Reading nanobody substitutions against the UPF0303 protein N865_04600

The residue that stands out at this site is a glutamate, sitting on a helix beside an arginine and a largely nonpolar patch. It belongs to the target, UPF0303 protein N865_04600 from Actinomycetota, and the binder is a nanobody. All structures here are computed, and each change in binding comes from a prediction of the interface, with nothing measured.

Target sequence: MSGRDVLDELVAQEERLVFDRFDEDTAWELGVALREAARSAGLPIAISIRRNRQRLFHAALPGSSADNEGWLARKSAVVDRYGQSSLRVGEQFRVDGKSFEADSRLDPAVFAAHGGAFPILLRGTGCIGTVAVSGLPQREDHRLVVETLEAFLAARA

Starting nanobody: QVQLVESGGGSVQAGGSLRLSCAASGYLSLIAAMGWFRQAPGKEREGVAALIRYLGSTYYADSVKGRFTVSLDNAKNTVYLQMNSLKPEDTALYYCAARKNVKGDLLDPEKYDYWGQGTQVTVSA

In silico complex, binder last:
């Protein structure tokens, strides 16, 4: 699968994984769905859901650590800035023959364009927050978030 | 709703190799682990190999360790069983299966929620 094919799929995810409503109860339910999926598979992750940078949900599973908090923050900062998933942002740089770290001109202590953070997209509005996980290889962090969102939104359709 | 479709079975002489494939479709977020099982005529279904999704941890029955390898292609949602150094004892109907959680023995067929139809492997002396 080429880098352009990967990027096309990442773009398509953001066109379809869109909420009609998102409030504090939605964040709780989504966070619980993520935690249950991770617990079922024994995954050593931490989870953060934020809206307008306000924490609405946080959970840590066994095997995660304070290092994961830094990754959650930096990946979420990318979503807040670009309105796109942290994997998509990083992939766009790579497809262009660049690296986020060298070419974005952003502080790597604050921003990490690595998979695992996804925009909370509200129909008619755009990105209002982030849902993020940390503790797996970056493409697996991203895949866990996306697959959970797909199931979550399908159950509420 | 998860569908599993096996392929790659066939006949081979002892010492040979085969690769089984299992294509998964449907609500894959329901799946914490996938495994391969086999059933020889007159015997009970037994666990062969299993893999935890996202982590990639693998588990094997003692009888196949070092000869069989389970792997997952995330892009194709396909789990593979590479079977090397095959013996006549490996002759069986091979099933792909998936489960919702990882509690208990990953090679216990009673713990699996979704099953394929099976693919035949025959190893001649």
């Amino acid at each position: 699968m080429s880098g352009r094919d990967v990027l096309d799929e990442l773009v398509a995810q953001e066109e379809r994984l869109v909420f009609d409503r998102f409030d504090e109860d939605t964040a709780w339910e989504l966070g619980v769905a993520l935690r249950e999926a991770a617990r079922s598979a024994g995954l050593p992750i931490a989870i953060s859901i934020r809206r307008n940078r306000q924490r609405l949900f946080h959970a840590a599973l066994p095997g995660s650590s304070a290092d994961n908090e830094g990754w959650l923050a930096r990946k979420s900062a990318v979503v807040d800035r670009y309105g796109q998933s942290s994997l998509r942002v990083g992939e766009q740089f790579r497809v262009d023959g660049k690296s986020f770290e060298a070419d974005s001109r952003l502080d790597p202590a604050v921003f990490a364009a690595h998979g695992g953070a996804f925009p909370i997209l509200l129909r008619g509005t755009g990105c209002i927050g982030t849902v993020a996980v940390s503790g797996l290889p970056q493409r697996e962090d991203h895949r866990l978030v996306v697959e959970t969102l797909e199931a979550f939104l399908a159950a509420r359709a | 709703q998860v569908q599993l479709v096996e392929s790659g079975g066939g006949s081979v002489q002892a010492g040979g190799s085969l690769r089984l494939s299992c294509a998964a479709s449907g609500y894959l977020s329901l799946i914490a682990a996938m495994g391969w099982f086999r059933q020889a005529p007159g015997k009970e279904r037994e666990g062969v190999a299993a893999l935890i999704r996202y982590l990639g941890s693998t588990y094997y029955a003692d009888s196949v360790k070092g000869r069989f390898t389970v792997s997952l292609d995330n892009a194709k949602n396909t789990v593979y069983l590479q079977m090397n150094s095959l013996k006549p004892e490996d002759t069986a109907l091979y099933y792909c299966a998936a489960r919702k959680n990882v509690k208990g023995d990953l090679l216990d067929p009673e713990k699996y929620d979704y099953w394929g139809q099976g693919t035949q492997v025959t190893v001649s002396a």

Numbering is sequential along each chain, with no antibody scheme. The glutamate is Glu147, on the same target helix as Glu140, Arg143 and Leu144. Another helix ends at Ser40 and Ala41 and leads into a loop carrying Gly42, Leu43 and Pro44. The nanobody's CDR2 spans both regions, CDR1 touches each helix, and CDR3 meets Ser40 and Ala41. Substitutions are always in the nanobody, and each mutant is compared with the working design, the best so far.

With Leu55Asn, computed binding goes down. Leu55 in CDR2 rests against the target's Leu43 and Pro44, and the mutant has no reliable docked position. Asparagine is similar in size but polar, so it probably suits that greasy surface poorly.

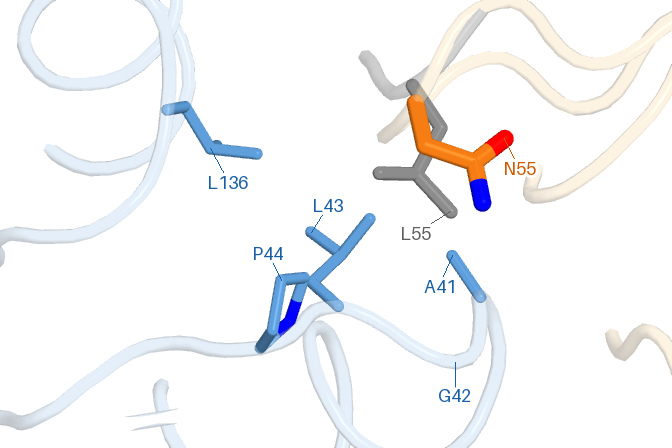
Leu55Asn laid onto the earlier pose near Leu43 and Pro44, with the old side chain gray, the new one orange and target residues blue. Only one of the repeated predictions is pictured each time, with dashes for its possible hydrogen bonds; only those that persist from model to model count as bonds in the text.

Ala32Thr+Leu55Val+Val102Thr is predicted to be harmful. Ala32 in CDR1 lies against the target's Ser40 and Ala41, while Val102 in CDR3 touches Ala41 and hydrogen bonds to Ser40, backbone to backbone. The substitutions add bulk at 32, shorten 55 and add polarity at 102, but the modelled complex is too uncertain to say which matters.

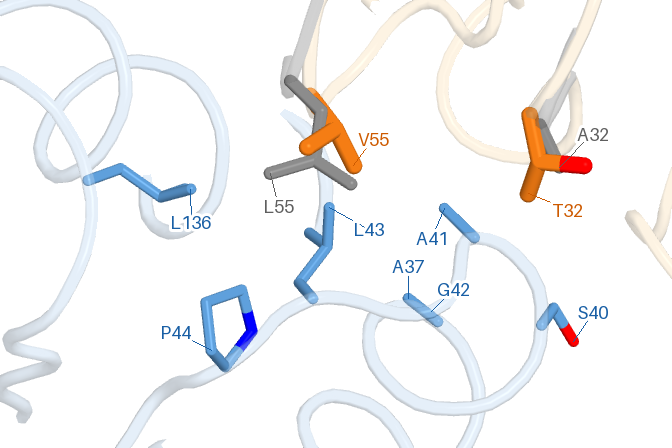
Leu55Val and Ala32Thr laid onto the earlier pose, with target Ser40, Ala41, Leu43 and Pro44.

Predicted affinity is lower for Ala32Asn. Alanine's methyl group fits against the helix end at the target's Ser40 and Ala41, and with asparagine the model finds no convincing placement. A larger, polar side chain may simply lack room there.

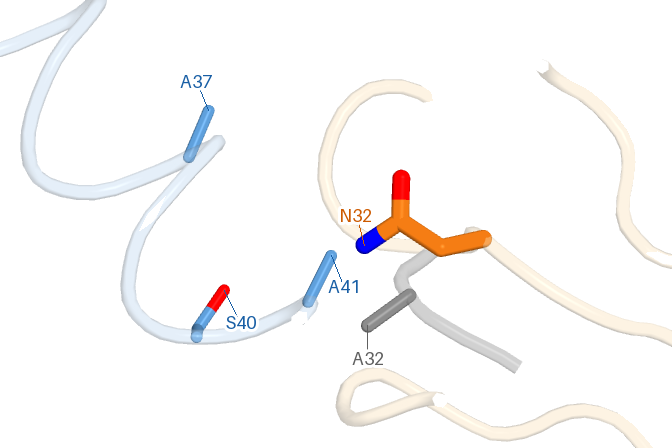
Ala32Asn beside target Ala37, Ser40 and Ala41.

Arg53Trp+Lys100Ser is computed to be unfavorable. Arg53 in CDR2 forms a salt bridge with the target's Glu147, though it also sits near the like charge of Arg143. Lys100 in CDR3 only grazes Ser40. Tryptophan cannot keep the salt bridge, which makes it the likelier culprit, but the two changes are not separated and the new contacts are unresolved.

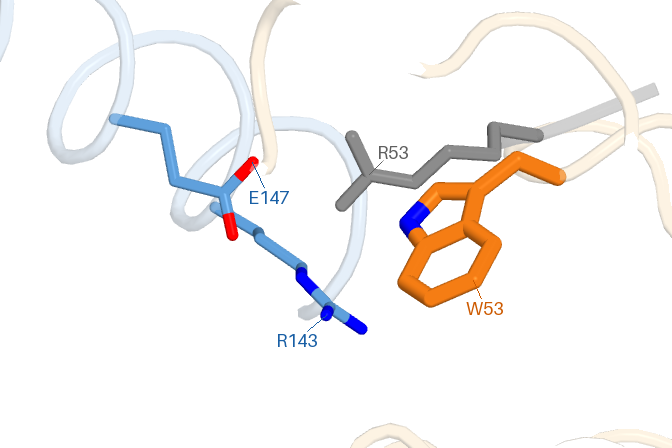
Arg53Trp with target Arg143 and Glu147.

Tyr54Pro is predicted to diminish binding. Tyr54 in CDR2 nestles among the target's Leu43, Arg143 and Leu144 and hydrogen bonds to Glu147. Proline removes the ring that covers this patch and constrains the backbone, and either could explain why no dependable pose emerges.

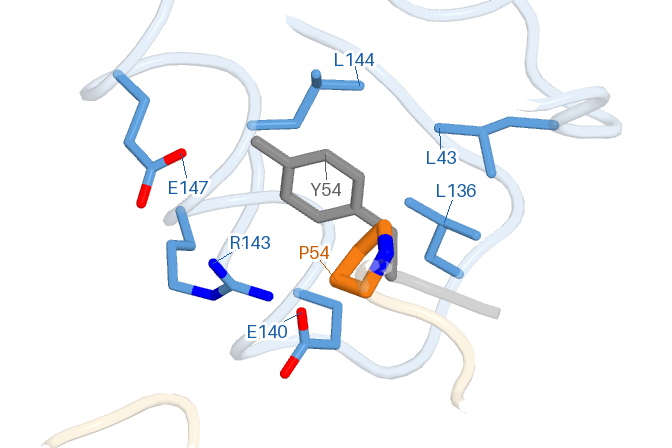
Tyr54Pro laid onto the earlier pose, with target Leu43, Arg143, Leu144 and Glu147.

With Met34Phe, computed binding goes up. Neither residue at this CDR1 position makes steady contact with the target, so the effect looks indirect. The position usually faces a nanobody's core, where a ring might adjust how the loops sit. Tyr54 now also presses on the target's Glu147, while Ser29 loses its packing on Glu147 and Leu55 loosens from Leu43. Those shifts do not clearly explain the gain. This mutant becomes the working design.

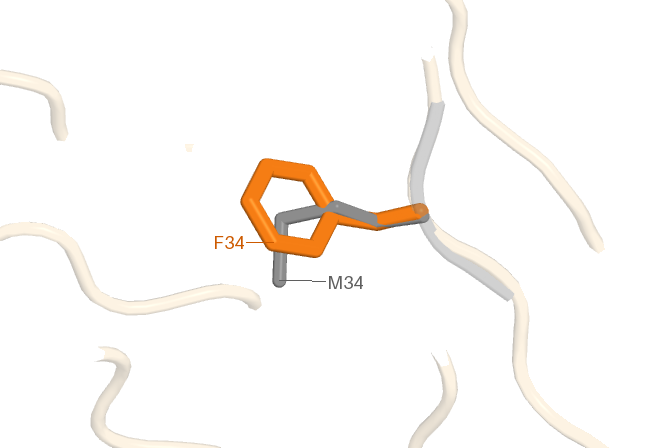
Met34Phe, with no target residue close enough to be drawn.

Tyr27Phe+Tyr54Gln+Leu55Glu is predicted to be very harmful. Tyr27 in CDR1 only skims the target's Ala151. Gln54 gives up the aromatic ring, and Glu55 brings a charge to where leucine brushes Leu43, Pro44 and Leu136. Both seem poor matches for nonpolar surface, although without a trustworthy pose the blame cannot be divided.

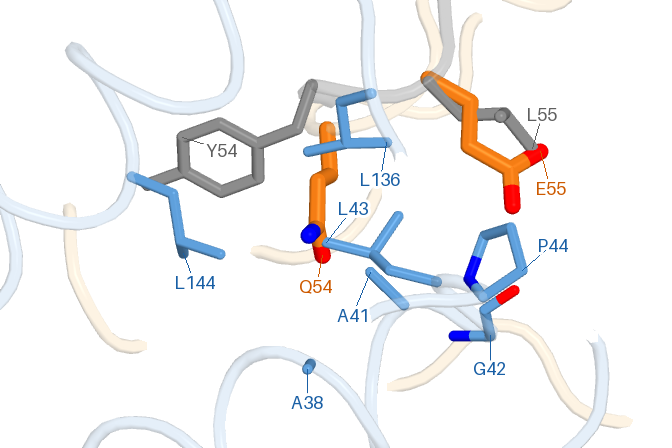
Tyr54Gln and Leu55Glu laid onto the earlier pose, near target Leu43, Pro44, Leu136 and Leu144.

Predicted affinity is much lower for Ile52Val+Tyr54Leu. Ile52 in CDR2 hardly reaches the target's Ala41, and valine is shorter still. Leucine keeps position 54 hydrophobic but lacks the flat face that tyrosine lays against Leu43, Arg143, Leu144 and Glu147. The docking becomes uncertain, hinting that hydrophobicity alone may not be enough at 54.

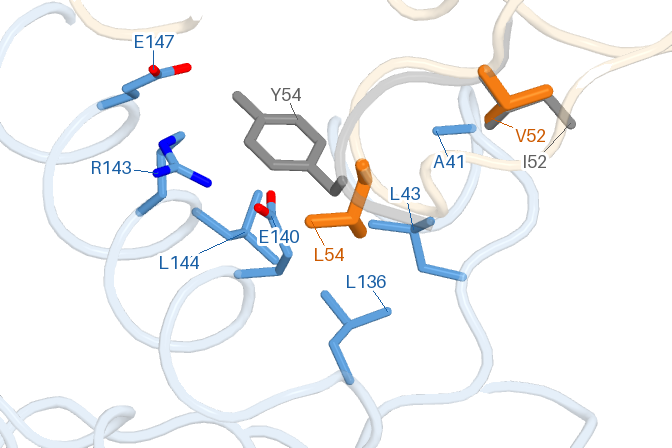
Tyr54Leu and Ile52Val laid onto the earlier pose, with target Ala41, Leu43, Leu144 and Glu147.

With Ser29Ile+Arg53Lys+Tyr54Phe, computed binding goes down sharply. Ser29 in CDR1 has only a glancing contact with the target's Ala151. Lysine keeps the positive charge at 53, and phenylalanine keeps the ring at 54 but drops the hydroxyl that can bond to Glu147. No credible complex results, and the earlier contacts do not reveal why the loss is so large.

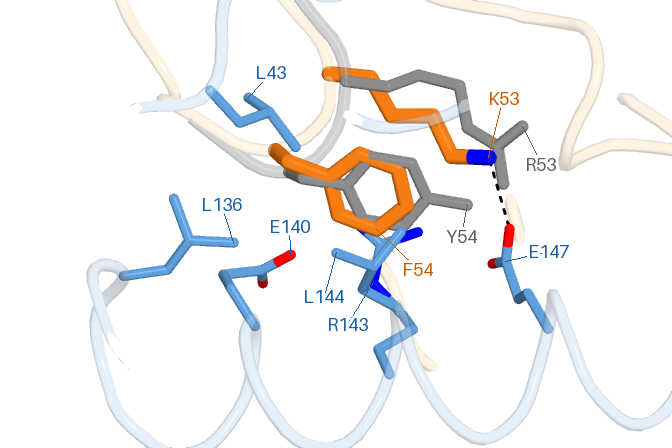
Tyr54Phe and Arg53Lys with target Leu43, Arg143, Leu144 and Glu147.

Arg53Leu+Asn101Phe is computed to be strongly unfavorable. Leucine cannot form the salt bridge to the target's Glu147, and phenylalanine puts a large ring where Asn101 in CDR3 leans on Ser40. The mutant's placement is unclear, but the result fits a need for positive charge at 53, limited room at 101, or both.

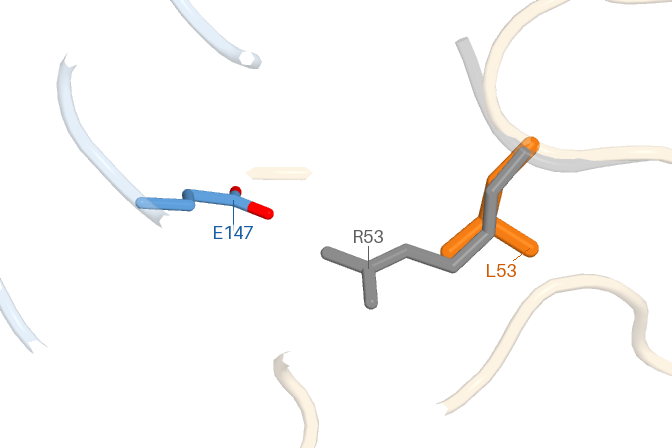
Arg53Leu laid onto the earlier pose beside target Glu147.

Leu55Ile is predicted to diminish binding greatly. Leu55 touches the target's Leu43, Pro44 and Leu136 only lightly at this stage, so its contacts do not account for the size of the drop or the loss of a dependable pose. Isoleucine branches closer to the backbone, which this CDR2 turn may tolerate badly.

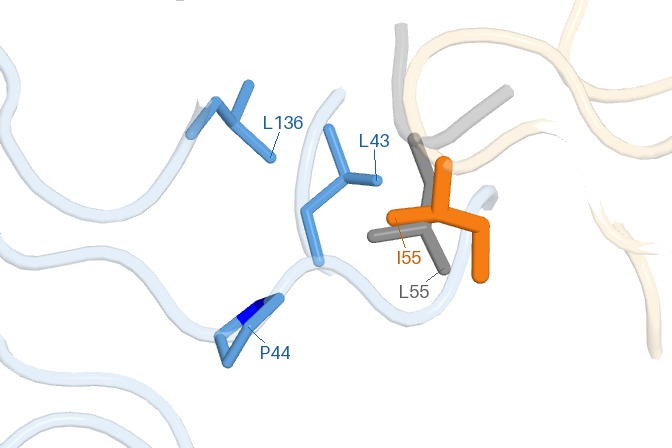
Leu55Ile with target Leu43, Pro44 and Leu136.

Tyr27Thr+Ser29Ile+Tyr54Phe is predicted to be helpful. Thr27 grazes the target's Ala151 as tyrosine did, while Ile29 now packs against Ala37 and Glu147, reaching both helices. Phe54 keeps the ring contacts with Leu43, Arg143, Leu144 and Glu147 without the hydrogen bond, so that bond appears dispensable. Ile29 and Phe54 also appeared in the unfavorable mutant with Arg53Lys, so their value seems to depend on the residues around them, and none can take sole credit. All three enter the working design.

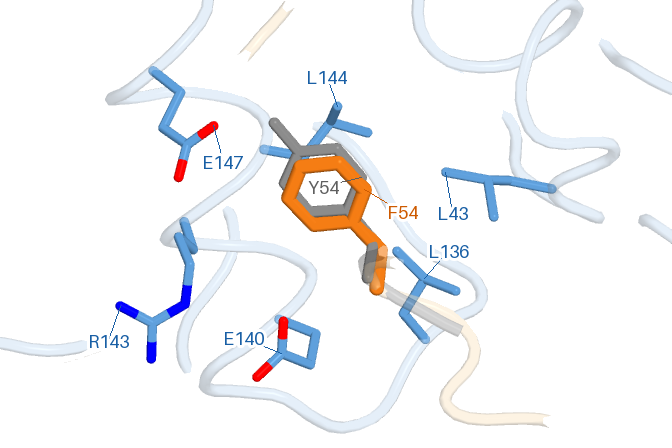
Tyr54Phe among target Leu43, Arg143, Leu144 and Glu147.

Ile52Arg+Arg53Lys is predicted to boost binding substantially. Where isoleucine scarcely met the target's Ala41, Arg52 hydrogen bonds to the backbone of Ala41 and Gly42. Carbonyls at the end of a helix often lack partners, making them good acceptors for arginine. Lys53 retains the Glu147 salt bridge and adds packing against Arg143.

Nearby, Phe54 gains contact with the target's Glu140, the Leu55 backbone hydrogen bonds to it, and framework Asn74 trades its bond to Glu140 for one to Arg143. Arg52 is an appealing explanation, particularly as Lys53 featured in an earlier loss, but it is never tested alone. Both substitutions join the working design.

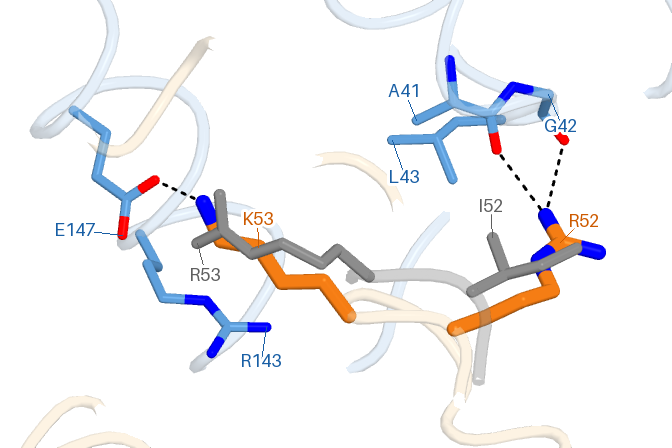
Arg53Lys and Ile52Arg with target Ala41, Gly42, Arg143 and Glu147.

Predicted affinity is far lower for Ala32Trp+Phe54Gln+Val102Ala. Tryptophan probably crowds the spot where Ala32 meets the target's Ala41, and Ala102 offers that same residue less surface than valine. Glutamine removes the ring from Leu43, Glu140, Arg143 and Leu144. Any of these could contribute, and the model gives no firm arrangement to inspect.

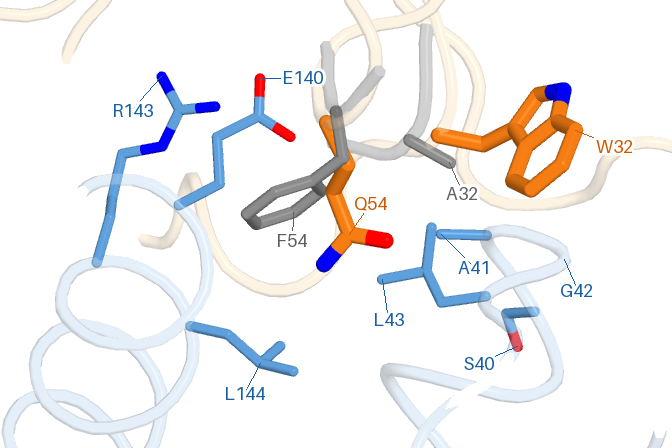
Phe54Gln and Ala32Trp laid onto the earlier pose, with target Ala41, Leu43, Arg143 and Leu144.

With Phe54Pro, computed binding goes down steeply and the docking again becomes unreliable. Phenylalanine has no hydroxyl to lose, so the likely cost is the ring's packing on the target's Leu43, Glu140, Arg143 and Leu144, or a distorted loop. The improvements elsewhere do not make proline acceptable.

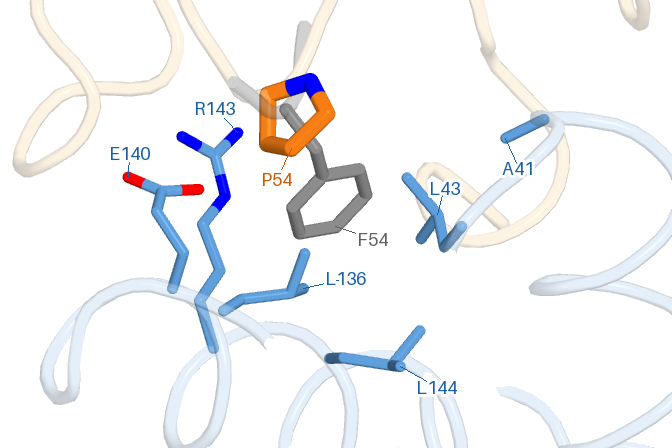
Phe54Pro with target Leu43, Glu140, Arg143 and Leu144.

Ala32Thr+Arg52Ser+Asn101Thr is computed to be highly unfavorable. Serine is probably too short to keep arginine's bonds to the target's Ala41 and Gly42, while the threonines put branched side chains against Ala41 and Ser40. With the pose unresolved, and Thr32 already part of another unfavorable mutant, the loss cannot be pinned on position 52 alone.

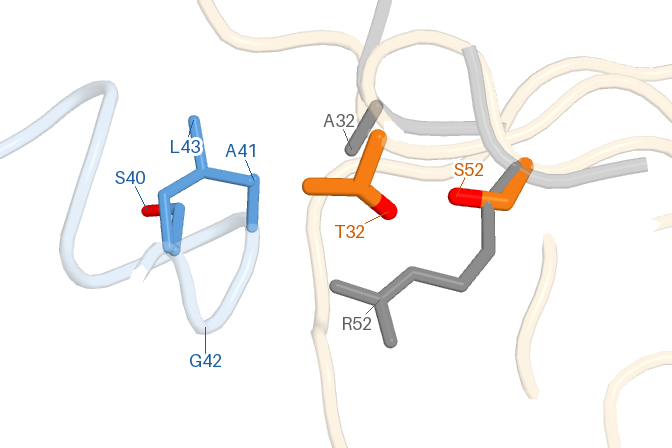
Ala32Thr and Arg52Ser with target Ser40, Ala41, Gly42 and Leu43.

Val102Ile is predicted to be harmless, leaving computed binding about level. Isoleucine keeps the backbone hydrogen bond to the target's Ser40 and the packing on Ala41, and also reaches Gly42. The extra contact brings no evident benefit, so the working design keeps valine.

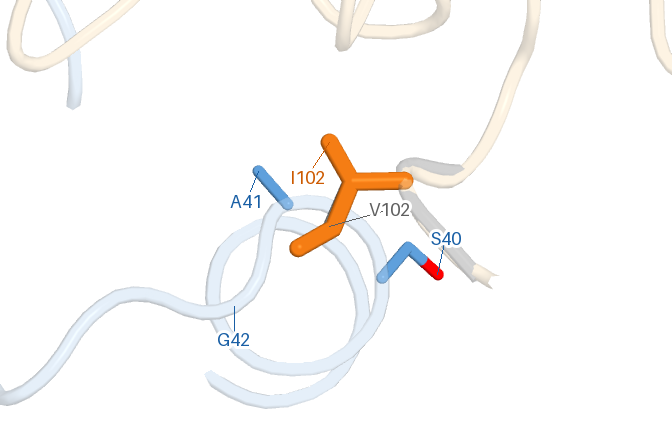
Val102Ile beside target Ser40, Ala41 and Gly42.

The best design overall carries Tyr27Thr+Ser29Ile+Met34Phe+Ile52Arg+Arg53Lys+Tyr54Phe. Its interface is confidently modelled, and its predicted affinity is much higher than that of the starting nanobody.

Final nanobody: QVQLVESGGGSVQAGGSLRLSCAASGTLILIAAFGWFRQAPGKEREGVAALRKFLGSTYYADSVKGRFTVSLDNAKNTVYLQMNSLKPEDTALYYCAARKNVKGDLLDPEKYDYWGQGTQVTVSA

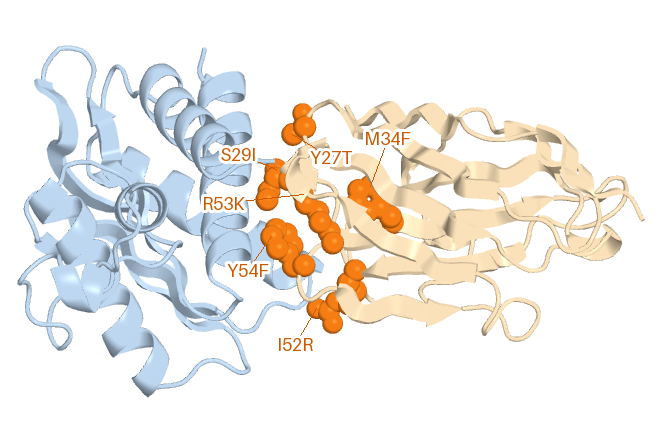
The whole final complex, with the target pale blue, the nanobody pale orange and side chains that differ from the start as orange spheres.

For this target, the predictions favor an interface built around the nanobody's CDR2. That means an aromatic ring at 54 over the target's Leu43, Arg143 and Leu144, a positive charge at 53 for Glu147, and leucine at 55 against Leu43 and Leu136. They also favor arginine at 52, paired with Lys53, to reach the backbone of Ala41 and Gly42.

Around that center, the preferred nanobody has isoleucine at 29 against the target's Ala37, Glu147 and Thr148, accompanied by Thr27, and phenylalanine at 34 away from the interface. Small Ala32, Asn101 and either valine or isoleucine at 102 hold the helix end at the target's Ser40 and Ala41. From the framework, Asn74 bonds to the target's Arg143 and Ala75 touches Met1.

The predictions disfavor anything larger than alanine at 32, nonaromatic residues at 54, and polar or beta-branched replacements at 55. Removing the charge at 53 or replacing Asn101 also looks risky, although that evidence comes only from combined substitutions.